# Substitutions in a nanobody designed against a YdhR family protein

The target is a YdhR family protein from Cyanophyceae.

Target sequence: MIAVLVQFKLPASMTREHVKELFADIAFMFFDIPGLIRKYFLLAEDTDTVGGVYLWRSRQDAERYYTENFRLSIREQFGSEPFIIYFESPVVVDNMTGEAIAIS

Starting nanobody, numbered sequentially along the chain: QVQLVESGGGLVQAGGSLRLSCAASGRTPDIIIMGWFRQAPGKERDIVAAISSFDDNTYYADSVKGRFTISRDNAKNTVYLQMNSLKPEDTAVYYCNARRWIIRTGERSESWGQGTQVTVSS

Here is the predicted structure of the unmutated complex.
């Protein structure tokens, strides 16, 4: 599995409360994305950094998602360049299902 | 508020195709999700497909996956729904929907079109 961290800056005109409402409104758009296992929408506690952590079945699925258009969309809409970093996730423990998933 | 104008509905035989369009008027510099909902007689209004301006992500209801395609023309603030392999079960009034965020103020709004009838005969 591949975990991806995406981070970018919240524009000064948006409050944290407005961002939480936006995240709730768009969450349904992430149902059934091919290869996406789980996504966390994230707000940093002490800064204007926002983003997400994504768990993907494969690097190929992740790379199809994080395109130049994805970067352009973040730049145009939030006014900041997204930071995107890939992590190999050889093991995932999920206490909600009681499973540990080891996929290479 | 934004006005949404749908077009492209009509009567078609099963297996046929239709293309719906929805034009949004007004200035929309910020985050927008546009999509299509449908309502058959005696049923609730259900989501069909949606597209987001912030990552170009799309969503499809299971009943239409592989048959319907949503697309967006950024230059014209227009969303299209290409409906292929239509079935009698697709018969409904189709409504355009837009949810929009104004980044400068944090305001959000939701708008609905008047609806366009799609009838699929067997």
């Amino acid at each position: 599995m591949i975990a991806v961290l995406v981070q970018f800056k919240l524009p000064a005109s948006m409050t944290r409360e407005h961002v939480k409402e936006l995240f709730a409104d768009i969450a349904f758009m992430f149902f059934d994305i091919p290869g996406l296992i789980r996504k966390y929408f994230l707000l940093a506690e002490d800064t204007d950094t926002v983003g997400g952590v994504y768990l993907w079945r494969s690097r190929q699925d992740a790379e199809r998602y994080y395109t130049e258009n994805f970067r352009l969309s973040i730049r145009e809409q939030f006014g900041s360049e997204p930071f995107i970093i890939y992590f190999e996730s050889p093991v995932v423990v999920d206490n909600m299902t009681g499973e540990a998933i080891a996929i290479s | 508020q934004v006005q949404l104008v749908e077009s492209g509905g009509g009567l078609v035989q099963a297996g046929g195709s239709l293309r719906l369009s929805c034009a949004a008027s007004g200035r929309t510099p910020d985050i927008i999700i546009m999509g299509w909902f449908r309502q058959a007689p005696g049923k609730e209004r259900d989501i069909v497909a949606a597209i987001s301006s912030f990552d170009d992500n799309t969503y499809y209801a299971d009943s239409v996956k592989g048959r319907f395609t949503i697309s967006r023309d950024n230059a014209k603030n227009t969303v299209y729904l290409q409906m292929n392999s239509l079935k009698p079960e697709d018969t409904a009034v189709y409504y355009c929907n837009a949810r929009r965020w104004i980044i400068r103020t944090g305001e959000r709004s939701e708008s609905w079109g008047q609806g366009t009838q799609v009838t699929v005969s067997s």

All structures and outcomes here are computed predictions, not laboratory measurements.

## Step 1: F54I+N57H+G106P

Compared with the starting design, the first incumbent, F54I+N57H+G106P is predicted to reduce affinity sharply. In the incumbent's CDR2, Phe54 packs against target Ile26 and Phe30, and Asn57 hydrogen-bonds to the target's Met29 backbone. Gly106 in CDR3 only grazes target His18. The variant has no reliable pose, and no single substitution can be blamed.

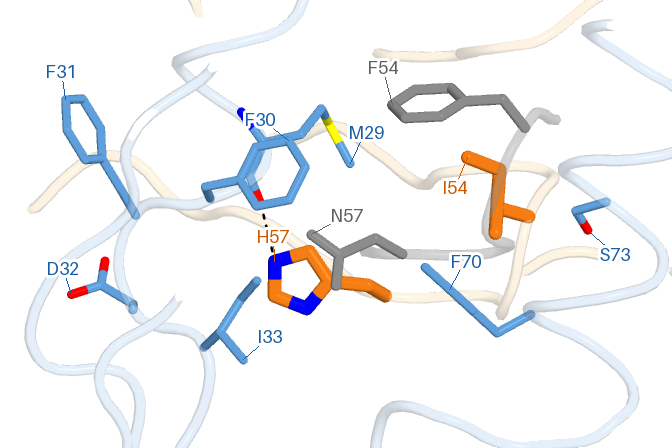
F54I and N57H near target Met29, Phe30, Ile33 and Ser73, with old side chains gray, new ones orange and target residues blue. These views use one predicted model apiece and draw its polar contacts as dashes; the description keeps to bonds found in a majority of the models.

## Step 2: D30N+S53N+Y59F

The predicted effect of D30N+S53N+Y59F on binding is negative. Binder Asp30 and Ser53 make little contact, whereas Tyr59 in CDR2 rests on target Phe28 and Met29. Phenylalanine keeps that ring and drops the hydroxyl, but without a dependable model of the complex the cause stays open.

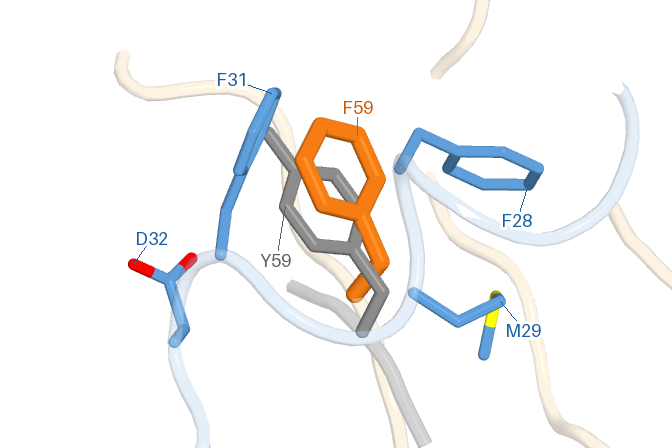
Y59F beside target Phe28, Met29, Phe31 and Asp32.

## Step 3: I31H+A50L+R108N

I31H+A50L+R108N is computed to be very harmful to binding and yields no trustworthy pose. Binder Ile31 has no steady contact, but Ala50 in CDR2 fits against target Phe28 and Met29, where leucine may be too large. Asparagine also cannot reproduce the salt bridge from CDR3 Arg108 to target Asp25.

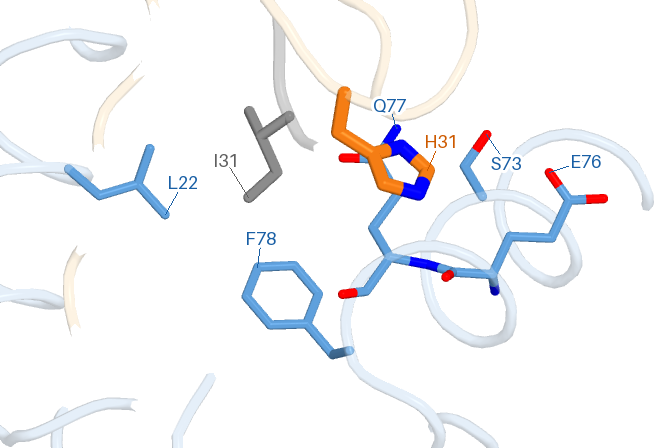
I31H, laid onto the earlier pose, near target Leu22, Ser73, Gln77 and Phe78.

## Step 4: F54L

Adding F54L should make binding essentially no different. Leucine gives up the ring's packing on target Ile26 and Phe30, touches Gln77 instead and keeps the backbone hydrogen bond to Ser73. An aromatic ring appears dispensable here at this stage. The incumbent stays.

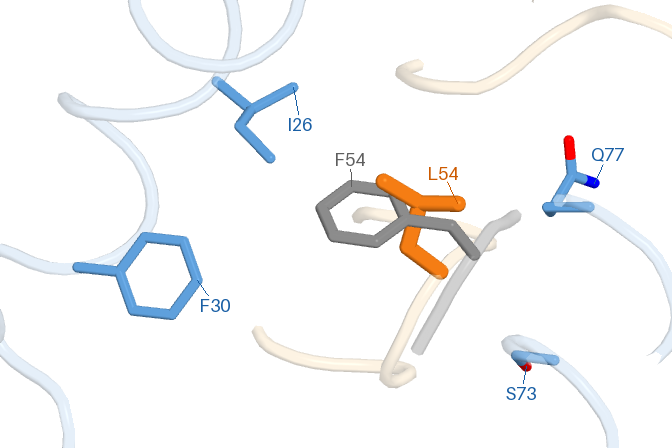
F54L among target Ile26, Phe30, Ser73 and Gln77.

## Step 5: D55L+I102V

The predicted outcome of D55L+I102V is a gain in binding, and this variant becomes the incumbent. In CDR2, Asp55 hydrogen-bonds to target Tyr65 and lies against Phe70. Leucine packs on target Phe30 and Phe70, while binder Asn57 takes over the bond to Tyr65.

Replacing a charge with a hydrophobic side chain beside aromatic rings plausibly explains the gain. Position 102 in CDR3 has no steady contact either way, although its contribution is not tested separately.

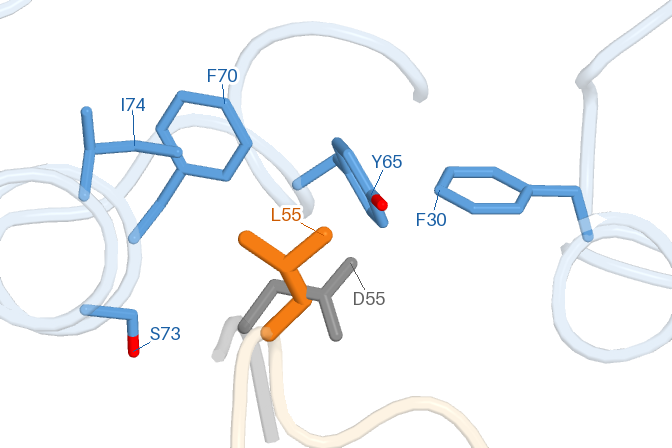
D55L near target Phe30, Tyr65 and Phe70.

## Step 6: F54L+L55T+R108E

F54L+L55T+R108E is predicted to reduce affinity greatly, leaving no reliable pose. F54L was tolerated earlier, so suspicion falls on the others. Threonine offers target Phe30 and Phe70 less hydrophobic surface than leucine does. Glutamate at 108 replaces salt bridges to target Glu21 and Asp25 with likely repulsion.

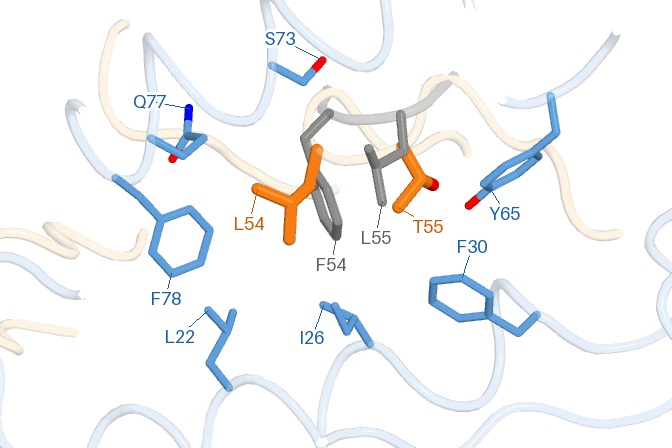
F54L and L55T near target Ile26, Phe30, Tyr65 and Gln77.

## Step 7: S52T+F54A

The modelled effect of S52T+F54A on binding is neutral, so neither is kept. In CDR2, Thr52 packs on target Met29, which serine only brushes. Ala54 touches target Ser73 rather than Gln77, which binder Ile103 now reaches. These new contacts may offset the missing ring.

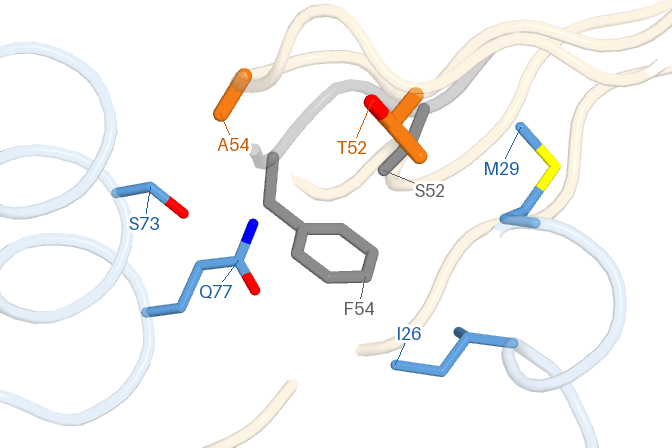
S52T and F54A with target Ile26, Met29, Ser73 and Gln77.

## Step 8: F54Y+N57D

F54Y+N57D is predicted to be very harmful, and no convincing complex emerges. Binder Asn57 hydrogen-bonds to target Tyr65 and the Met29 backbone. Aspartate cannot donate a hydrogen bond to a backbone carbonyl, and it brings charge to a largely nonpolar patch. The hydroxyl added at 54, near target Gln77, may also contribute.

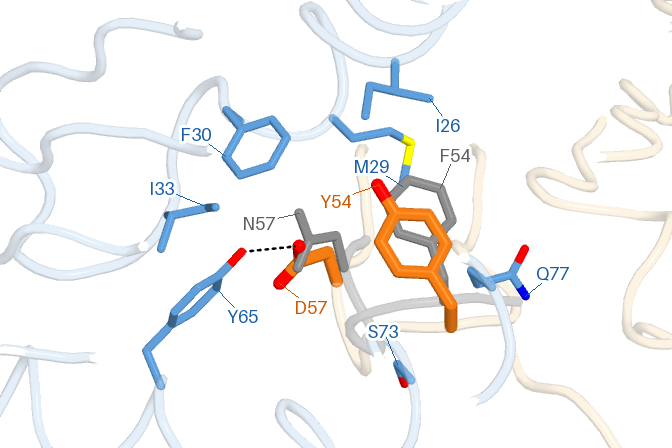
F54Y and N57D near target Met29, Ile33, Tyr65 and Gln77.

## Step 9: E110S

Adding E110S should leave binding about the same. Neither glutamate nor serine at this CDR3 position makes steady contact with the target, and the incumbent is retained.

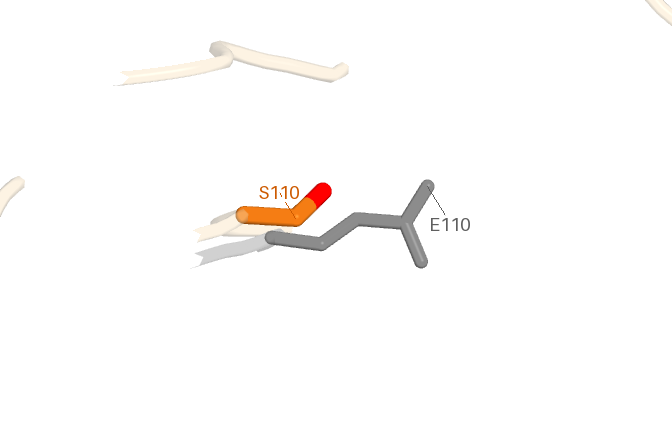
E110S, with no target residue close enough to draw.

## Step 10: D56G+N57H+G106A

The computed outcome of D56G+N57H+G106A is a gain in binding, and all three are carried forward. Binder His57 loses asparagine's bond to the target's Met29 backbone, but keeps the one to Tyr65 and packs against Phe30, Ile33 and Tyr65. In CDR3, Ala106 contacts target Ser13, Met14 and His18, where glycine makes only a glancing contact. Gly56 gives up a marginal contact with target Asn69, and binder Phe54 now reaches target Phe70 and Ile74.

Broader packing by both loops is a plausible cause, but credit cannot be divided. N57H also appears in step 1, so its company evidently matters.

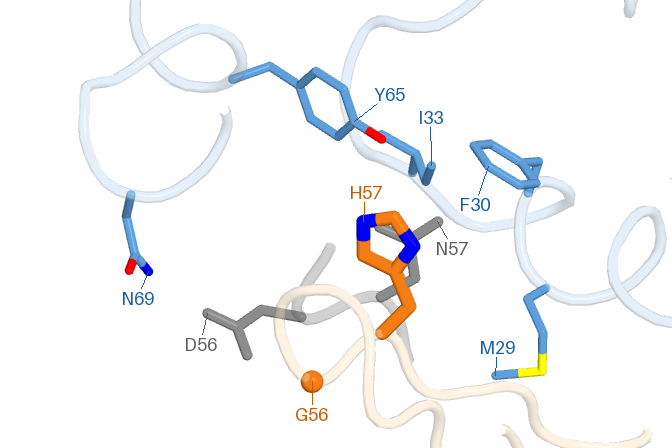
N57H and D56G near target Phe30, Ile33, Tyr65 and Asn69.

## Step 11: I33Y+R104Y

I33Y+R104Y is predicted to reduce affinity severely, with no dependable pose. The binder's Ile33, in CDR1, nestles against target Ile26, Phe28 and Met29, where tyrosine may not fit. Arg104 in CDR3 bonds to target Ser13 through its backbone, which tyrosine could in principle also do. Crowding at 33 is thus the likelier, though unproven, explanation.

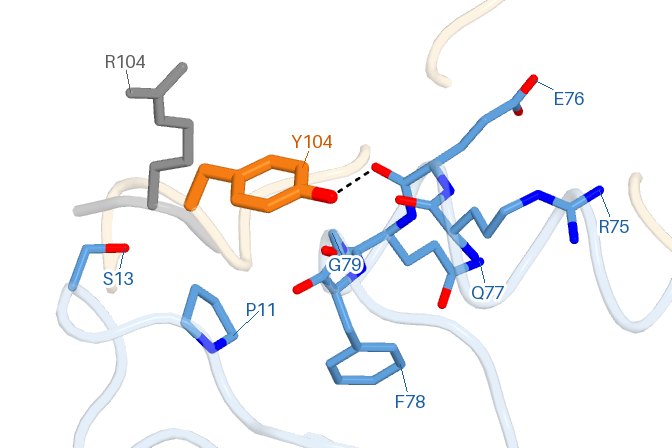
R104Y near target Pro11, Ser13, Gln77 and Phe78.

## Step 12: H57L

The predicted effect of H57L on binding is strongly negative. Leucine still packs on target Phe30 and Ile33 and adds Met29, but loses both the packing and the hydrogen bond with Tyr65. Binder Leu55 also loses its contacts with target Tyr65 and Asn69. This isolated change suggests that position 57 must engage Tyr65 and that hydrophobicity alone is insufficient.

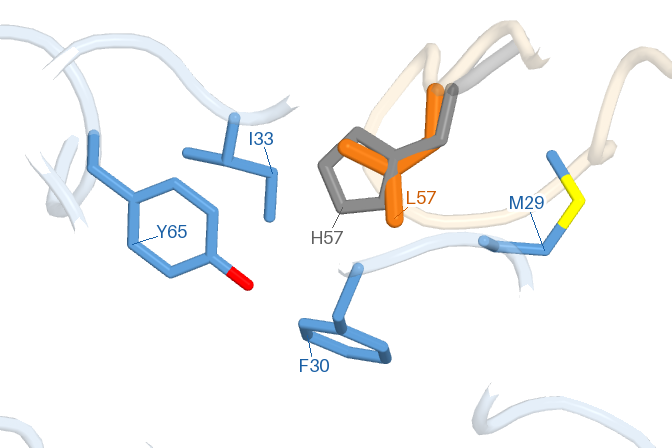
H57L among target Met29, Phe30, Ile33 and Tyr65.

## Step 13: Y59K

Y59K is computed to be very harmful to binding. Binder Tyr59 covers target Phe28, Met29 and Phe31. Lysine forms a salt bridge with target Asp32 but loses Met29, and some CDR3 contacts with target Ser13 and Met14 disappear. The new charge pair apparently cannot replace a broad ring on this hydrophobic surface.

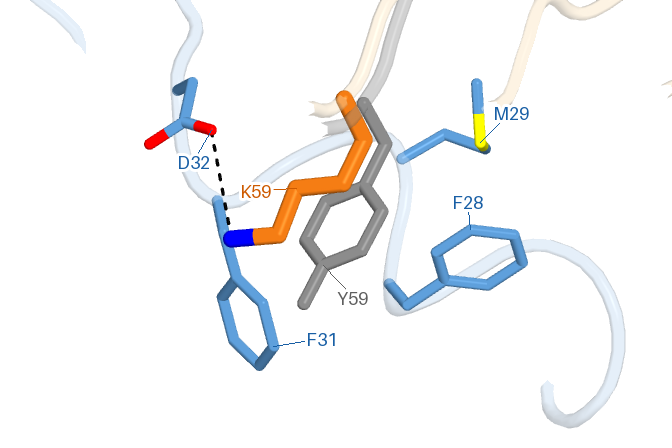
Y59K beside target Phe28, Met29, Phe31 and Asp32.

## Step 14: A50F+S52A+F54N

Adding A50F+S52A+F54N should make binding weaker. Binder Phe50 touches target Phe28 but loses alanine's contact with Met29, while Ala52 keeps serine's contact there. Asn54 trades extensive packing on target Phe70, Ser73, Ile74, Gln77 and Phe78 for a hydrogen bond to Ser73. The ring at 54 may matter more now than in steps 4 and 7, but bulk at 50 is an equally possible cause.

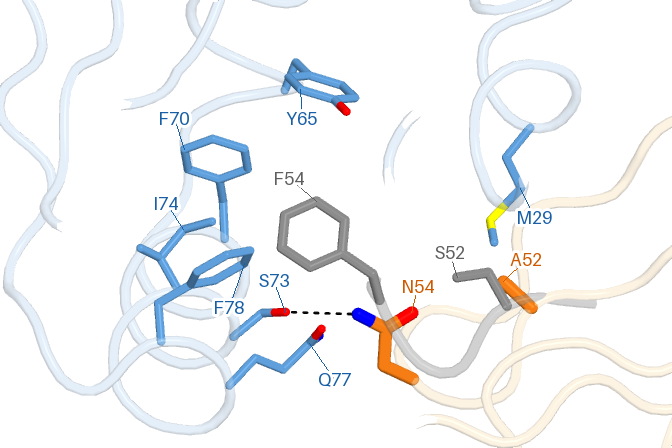
F54N and S52A near target Met29, Phe70, Ser73 and Ile74.

## Step 15: S53F+L55D

The predicted outcome of S53F+L55D is a large loss of binding, with no reliable pose. Aspartate returns a charge to where binder Leu55 packs on target Tyr65, Asn69 and Phe70, reversing a substitution from step 5. Phenylalanine may also crowd the CDR2 site where Ser53 makes a backbone hydrogen bond to target Gln77.

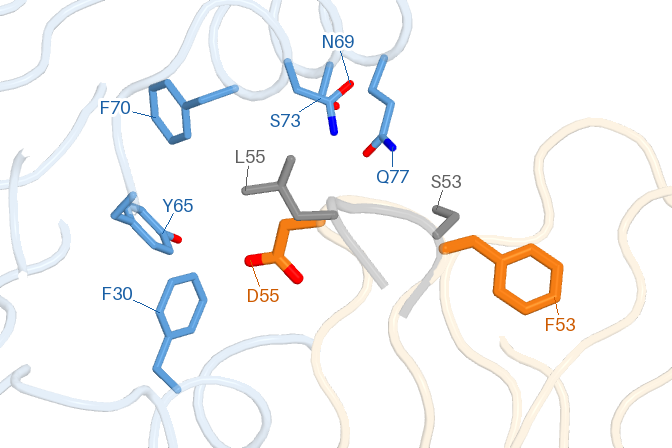
L55D and S53F, laid onto the earlier pose, near target Tyr65, Phe70 and Gln77.

## Step 16: R99L

R99L is predicted to enhance affinity and is kept. In CDR3, Arg99 hydrogen-bonds to the backbone of target Asp25, whereas leucine packs against that residue. Arginine makes no salt bridge here, so leucine may avoid the cost of burying an unpaired charge. The contacts alone do not settle this.

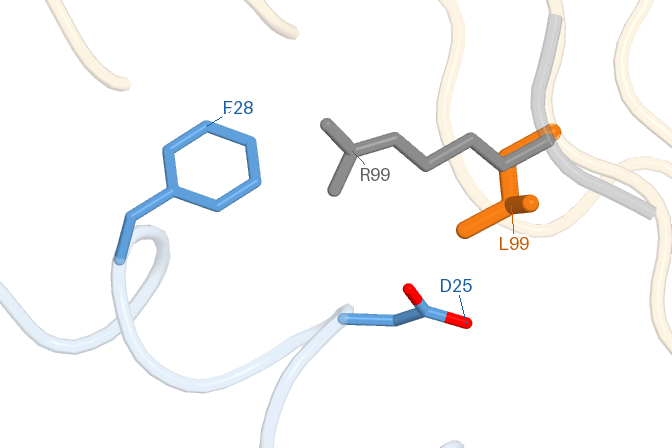
R99L beside target Asp25 and Phe28.

## The final design

The best design carries D55L+D56G+N57H+R99L+I102V+G106A and is predicted to bind far better than the starting nanobody, with a confidently modelled interface.

Final sequence: QVQLVESGGGLVQAGGSLRLSCAASGRTPDIIIMGWFRQAPGKERDIVAAISSFLGHTYYADSVKGRFTISRDNAKNTVYLQMNSLKPEDTAVYYCNALRWVIRTAERSESWGQGTQVTVSS

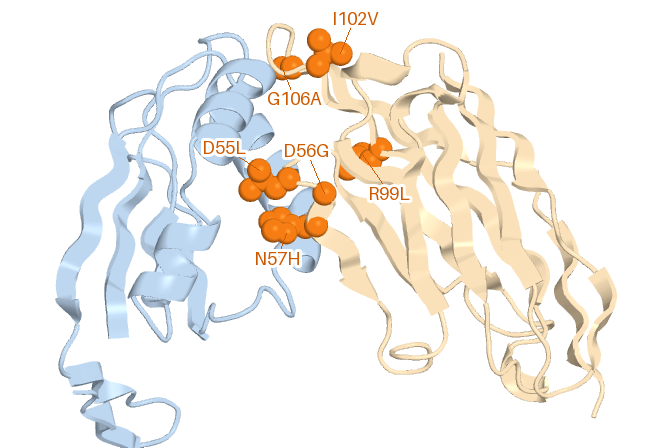
The final complex, with the target pale blue, the binder pale orange and side chains that differ from the start as orange spheres.

## What the target wants from a binder

The predictions favor hydrophobic cover for the target's helical Phe28 and Met29, supplied by binder Ile33, Ile47, a small Ala50 and an aromatic Tyr59. On the target surface around Tyr65 and Phe70, they favor leucine at binder position 55 and histidine at 57, which still packs on Tyr65 in the final model, although its hydrogen bond is no longer seen. Phe54 packs well alongside them, though smaller nonpolar residues were tolerated earlier.

In CDR3, the favored design places Trp101, Ile103 and Ala106 around target Met14, and Leu99 against target Asp25. Positive charge appears useful where it has a partner: binder Arg108 with target Glu21 and Asp25, and framework Lys65 with target Asp32. Trp101 and Lys65 were never varied, so their roles rest on contacts alone.

The predictions argue most directly against leucine at 57 and lysine at 59. Evidence from combined substitutions also discourages bulky residues at binder positions 33, 50 and 53, aspartate at 55 or 57, and removing the positive charge at 108.